The target was a DUF4019 domain-containing protein from Undibacterium.

Target sequence: MRRWISCMAISLSLLSGTALAADQNTHEAADRWVQTIDQGNFGQSWKDADAGFQANVSEIQWTQTLQQIAAQTGKMLKREFKSEEVKSDLPGAPAGKFKFVVYQTAFEKAPQVTETVVLIETKDGSWKVTGYFLK

Starting minibinder sequence: QIYIAIIAPMPPKYVKKVSKLFVKLAIAIDEKNDEEYEKVLEEILEYIKDDPDAIENFEELIKILFKDDPNYEKYIEIFKKAKKKILSQ

All structures and effects on binding described here were computed, and none was tested by experiment.

The first round changed the binder from I to L at position 4 and I to V at position 6. Neither strand residue had known partners, since the starting design could not be placed reliably on the target. Computed binding went down, and the start remained the working design.

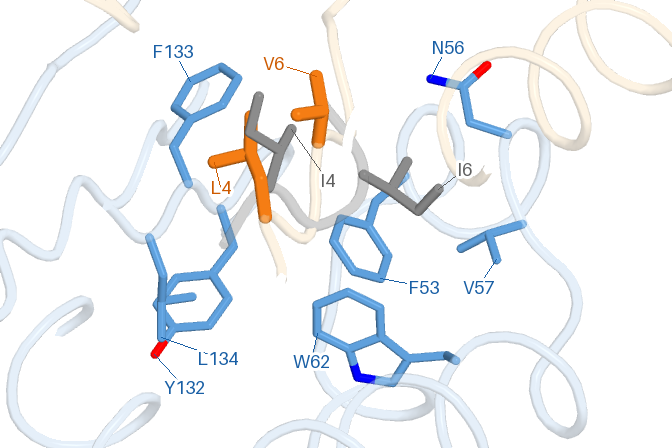
I to L at position 4 and I to V at position 6 (old side chains gray, new orange), with target F53, W62 and Y132 (blue). Throughout, dashed lines are the polar contacts of just the one model drawn; the text follows the consensus of the predictions, so the two can differ.

Round 2 paired I to V at position 6 with I to G at position 7, in the adjoining loop. The pair was predicted to be harmful, and no dependable contacts emerged to explain why.

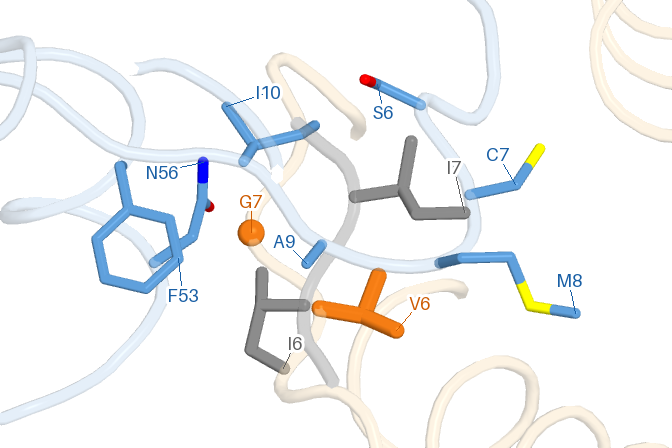
I to V at position 6 and I to G at position 7, with target F53 and N56.

Round 3 tried M to H at loop position 10 and E to N at position 60, in the third helix. This variant was predicted to bind more weakly, its placement still uncertain.

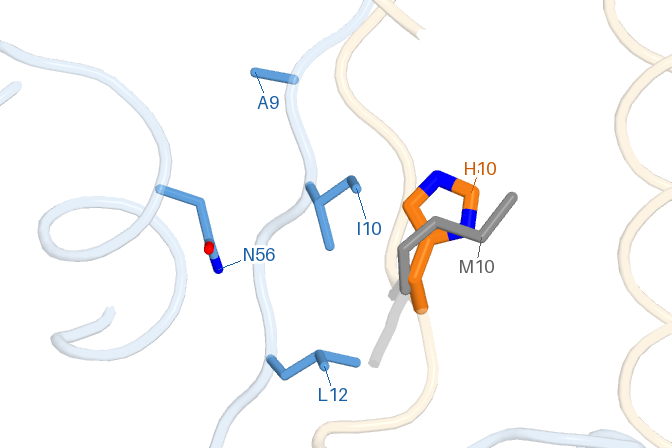
M to H at position 10, with target I10, L12 and N56.

In round 4, two helices were altered, by E to D at position 36 and L to F at position 65. Computed binding hardly moved, no clear interface formed, and neither substitution was kept.

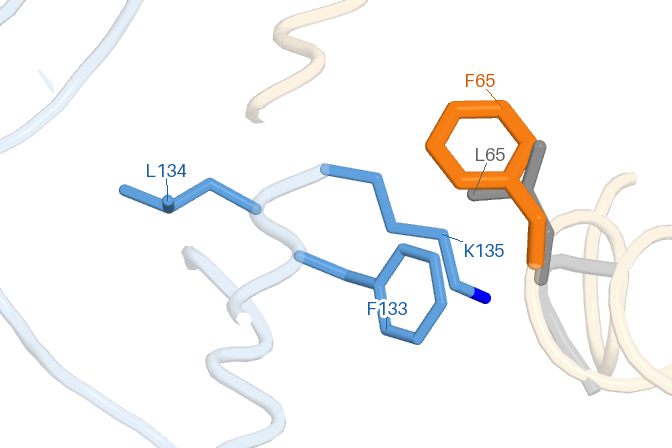
L to F at position 65, with target F133, L134 and K135.

Round 5 combined A to V at strand position 5 with V to Q at position 15, in the first helix. The pair was predicted to be harmless, but left the placement unresolved and was dropped.

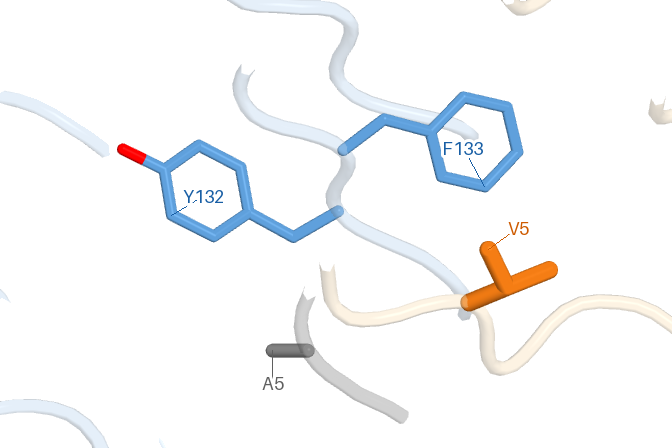
A to V at position 5, the old binder overlaid on the new pose, with target Y132 and F133.

Round 6 made I to V at position 6 and M to L at position 10, keeping both sites hydrophobic. Computed binding stayed about level, again without a settled pose, and the working design stood.

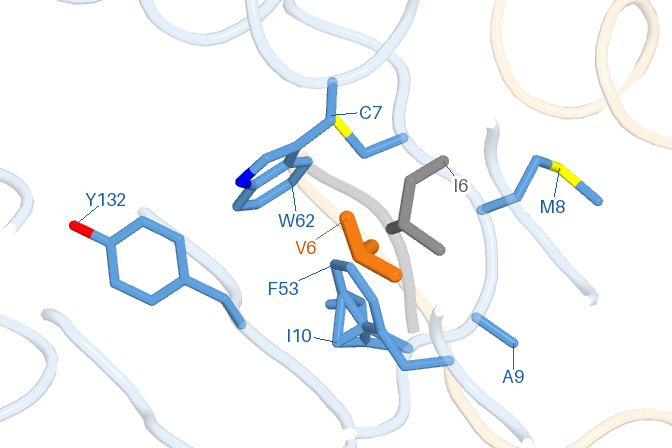
I to V at position 6, with target F53, W62 and Y132.

Round 7 introduced A to N at position 5 and a charge reversal in the third helix, D to K at position 53. These were computed to be unfavorable, with no trustworthy contacts to suggest a cause.

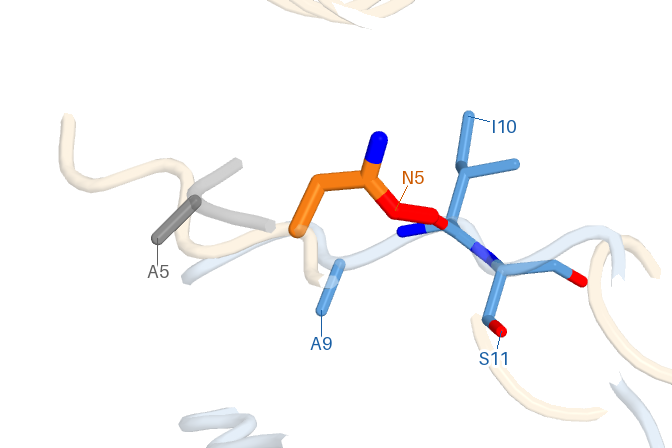
A to N at position 5, the old binder overlaid on the new pose, with target A9, I10 and S11.

Round 8 joined L to F at position 65 with D to E at position 69, in the loop after the third helix. Neither old residue had assignable contacts. Computed binding went up greatly, and this became the working design.

The binder now had a defined pose, with its F65 against target F100, T116, V118 and F133, and its E69 in a salt bridge with target K135. An aromatic ring plausibly suited that largely hydrophobic strand surface, while glutamate reaches farther than aspartate. Yet F65 had brought no gain with a different partner in round 4, so the ring alone could not take the credit.

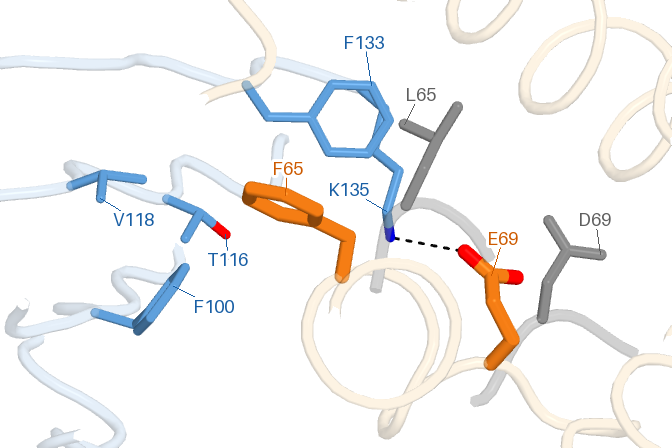
L to F at position 65 and D to E at position 69, with target F100, T116, V118, F133 and K135.

Round 9 substituted F to Y at positions 22 and 66. Both helical phenylalanines had rested on target F133, and the latter also on K135. The variant was predicted to bind more weakly. Binder Y22 only grazed target F133, and binder Y66 only grazed K135, suggesting that at least one added hydroxyl fitted poorly.

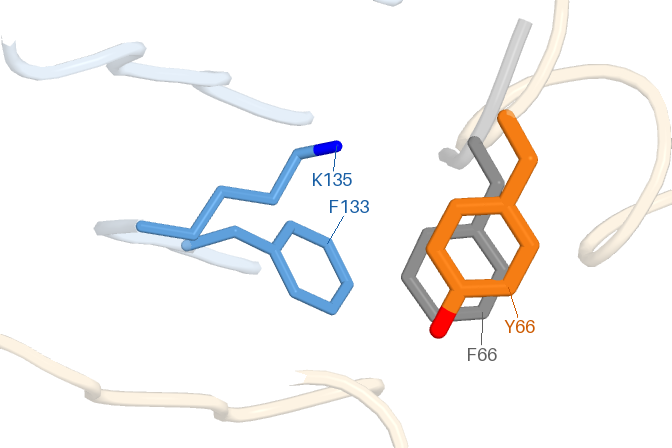
F to Y at position 66, with target F133 and K135.

Round 10 made A to Q at position 8 and P to L at position 9. In this loop, the alanine had touched target T130, and the proline target L90, A93, F98 and F100. The pair was computed to be strongly unfavorable. Although the glutamine gained contacts, including a hydrogen bond to target N56, the leucine lost L90 and A93 while reaching V118. Proline's rigid ring may have shaped the loop to fit.

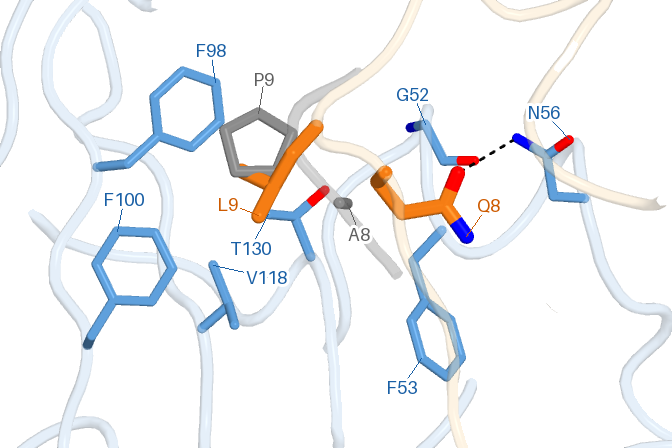
A to Q at position 8 and P to L at position 9, with target N56, F98, F100 and T130.

Round 11 brought I to L at position 4 and M to F at position 10. The isoleucine had lain against target W62, T65, I69, Y132 and L134, whereas the methionine had only brushed G92, A93 and P94. Predicted to bind more tightly, this variant became the working design.

The leucine retained the backbone hydrogen bond to target L134 and all the packing except with T65, and the phenylalanine remained peripheral. Elsewhere, binder I29 and N57 gained packing on target K135 and P91 respectively, while salt bridges to target E85 and K87 disappeared. These mixed shifts did not clearly explain the gain or assign it to either substitution.

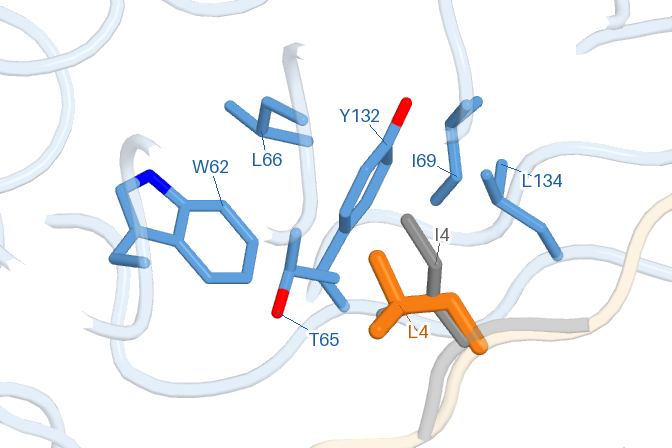
I to L at position 4, with target W62, I69, Y132 and L134.

Round 12 altered the third helix with L to R at position 61 and F to L at position 66, sites that had contacted target F100 and F133 respectively. Computed binding fell sharply, and the binder could no longer be placed reliably. A charge on the hydrophobic face, the loss of a ring, or both could have been responsible.

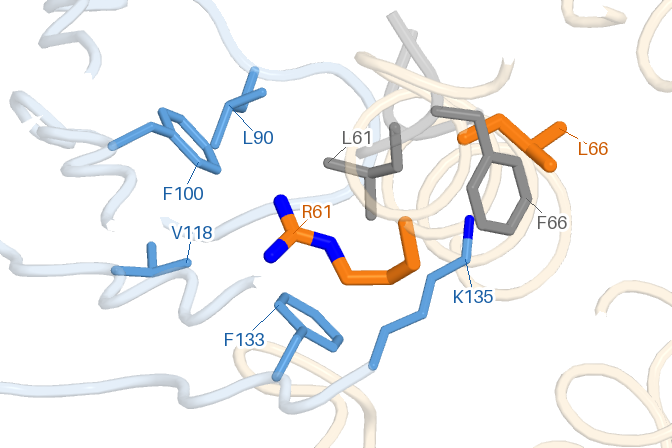
L to R at position 61 and F to L at position 66, with target F100 and F133.

Round 13 enlarged two small residues, with A to V at position 5, beside target F133, and A to L at position 8, beside target T130. This was predicted to be harmful. The valine still met F133, but the leucine found no steady partner, and other contacts shifted. There may have been little room for added bulk.

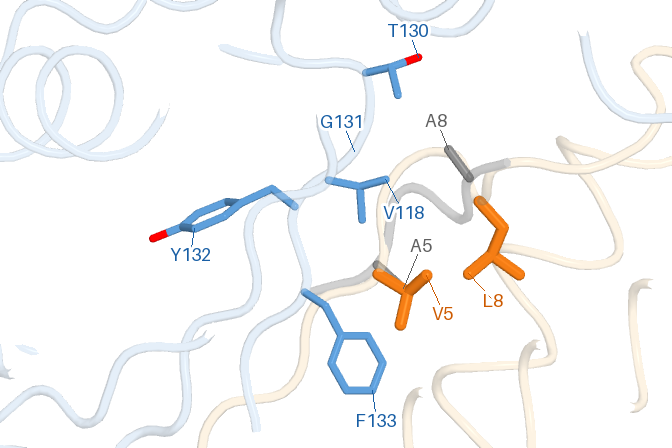
A to V at position 5 and A to L at position 8, with target T130 and F133.

Round 14 made F to G at position 10 and N to F at position 57. The phenylalanine had skimmed the target's G92 to P94 loop, and the helical asparagine had hydrogen-bonded to the backbone of target P91. The variant was predicted to bind much more weakly. Glycine made only faint contact, while the new ring lay on target L90 and A93 without the hydrogen bond. Losing that bond or loosening the binder's loop may have been costly.

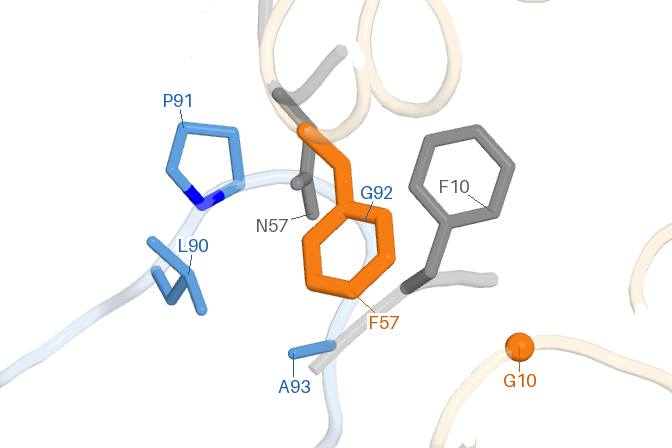
F to G at position 10 and N to F at position 57, with target L90 through A93.

Round 15 combined I to L at position 2 with F to E at position 65. The isoleucine had contacted target I69, Q72, T73 and L134, and the ring had covered target F100, T116, V118 and F133. Computed binding went down steeply. The leucine merely traded target Q72 for V113, but the glutamate lost F100 and V118 while hydrogen-bonding to T116. A carboxylate on that nonpolar patch was the likelier cause, though it was not tested alone.

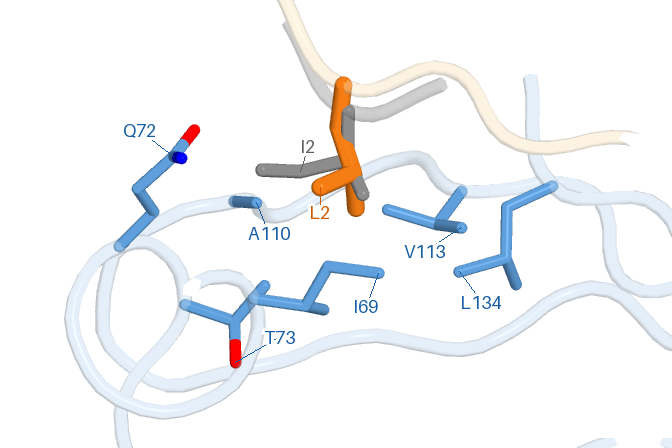
I to L at position 2, with target I69, T73, V113 and L134.

Round 16 tried F to L at position 10, at the edge of the target's G92 to P94 loop, and F to Y at position 22, against target F133. The pair was computed to be unfavorable. The leucine made scant contact, and the tyrosine again barely reached F133, consistent with a preference for phenylalanine at position 22.

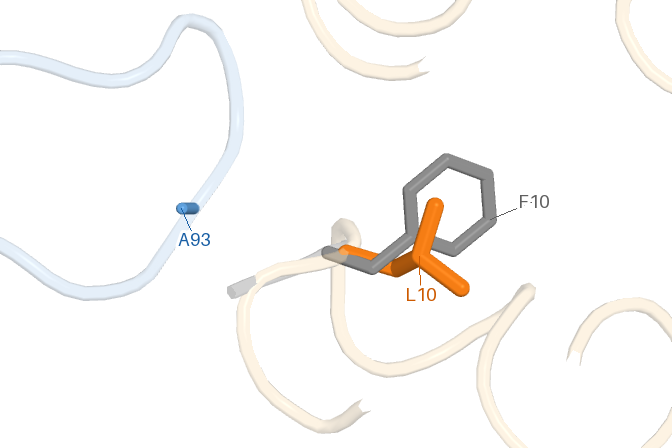
F to L at position 10, with target A93.

Round 17 introduced L to V at position 4 and K to Y at position 16. The leucine had sat among target W62, I69, Y132 and L134, and the helical lysine against target N56. Computed binding went down. The valine kept the backbone hydrogen bond but lost Y132, perhaps being too short, and the tyrosine scarcely met N56.

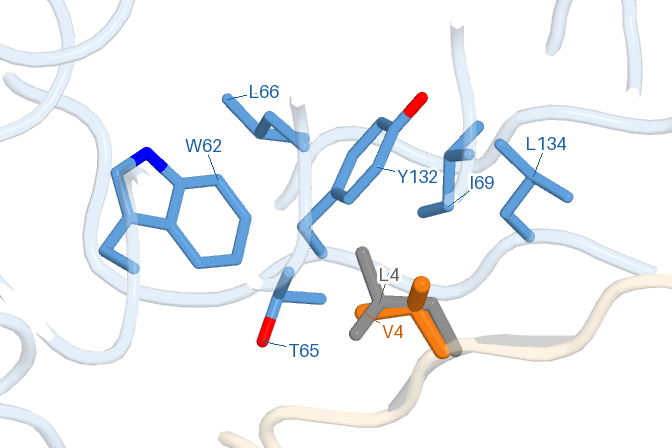
L to V at position 4, with target W62, I69, Y132 and L134.

Round 18 paired I to V at position 6 with N to D at position 57. The isoleucine had packed against target F53, V57 and G131, and the asparagine had bonded to target P91. These substitutions were predicted to be harmful. The valine kept a backbone hydrogen bond to target Y132 but packed only against F53, while the aspartate bonded instead to the backbone of target G92 and A93. Thinner packing or the shifted bonding could have accounted for the loss.

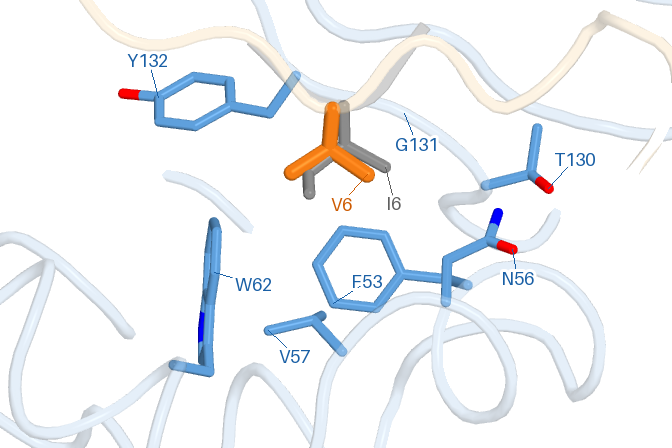
I to V at position 6, with target F53, V57, G131 and Y132.

Round 19 made Q to E at position 1, which had lightly touched target Q72, and N to Q at position 57, the partner of target P91. The variant was predicted to bind far more weakly. The glutamate stayed marginal, but the glutamine lost the hydrogen bond, and binder P9 left target L90 and F100. The longer amide may have disturbed the fit against the target's loop.

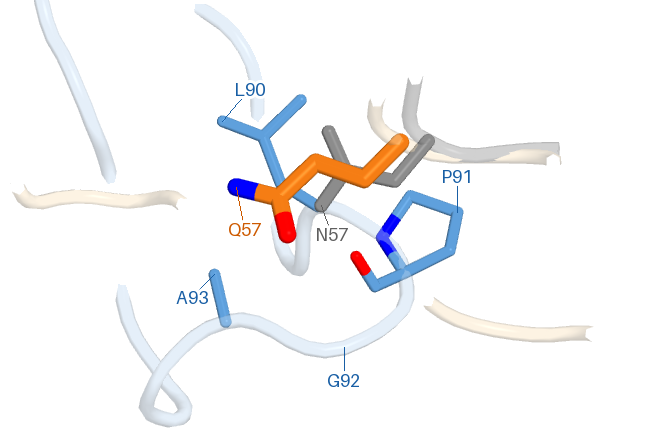
N to Q at position 57, with target L90 through A93.

The best design overall came from round 11, carried L4, F10, F65 and E69, and was predicted to bind far more tightly than the start, through a confidently modeled interface.

Final sequence: QIYLAIIAPFPPKYVKKVSKLFVKLAIAIDEKNDEEYEKVLEEILEYIKDDPDAIENFEELIKIFFKDEPNYEKYIEIFKKAKKKILSQ

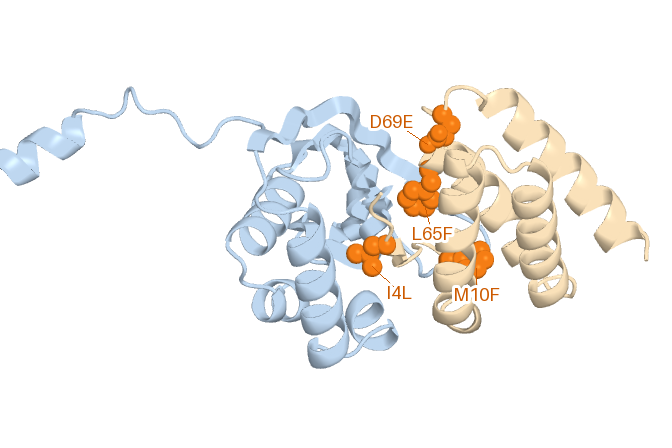
The final complex, with the target pale blue, the binder pale orange and side chains that differ from the start as orange spheres.

The predictions favored a binder whose first strand paired with the backbone of target Y132 and L134. Sizable aliphatic side chains at binder positions 2, 4 and 6 covered target I69, W62 and F53, accompanied by small alanines at positions 5 and 8 and proline at 9. On the binder's helices, F22, L61, F65 and F66 presented a hydrophobic face to the patch around target F100 and F133. At the margins, the favored design used asparagine at position 57 to reach the backbone of target P91, and glutamate at 69 to pair with target K135.

Because substitutions came in pairs, each individual preference remained an inference. With that caution, the predictions favored avoiding charge at binder positions 61 and 65, tyrosine at 22 and 66, the shorter valine at 4 and 6, extra bulk at 5, 8 and 9, and replacement of the asparagine at 57.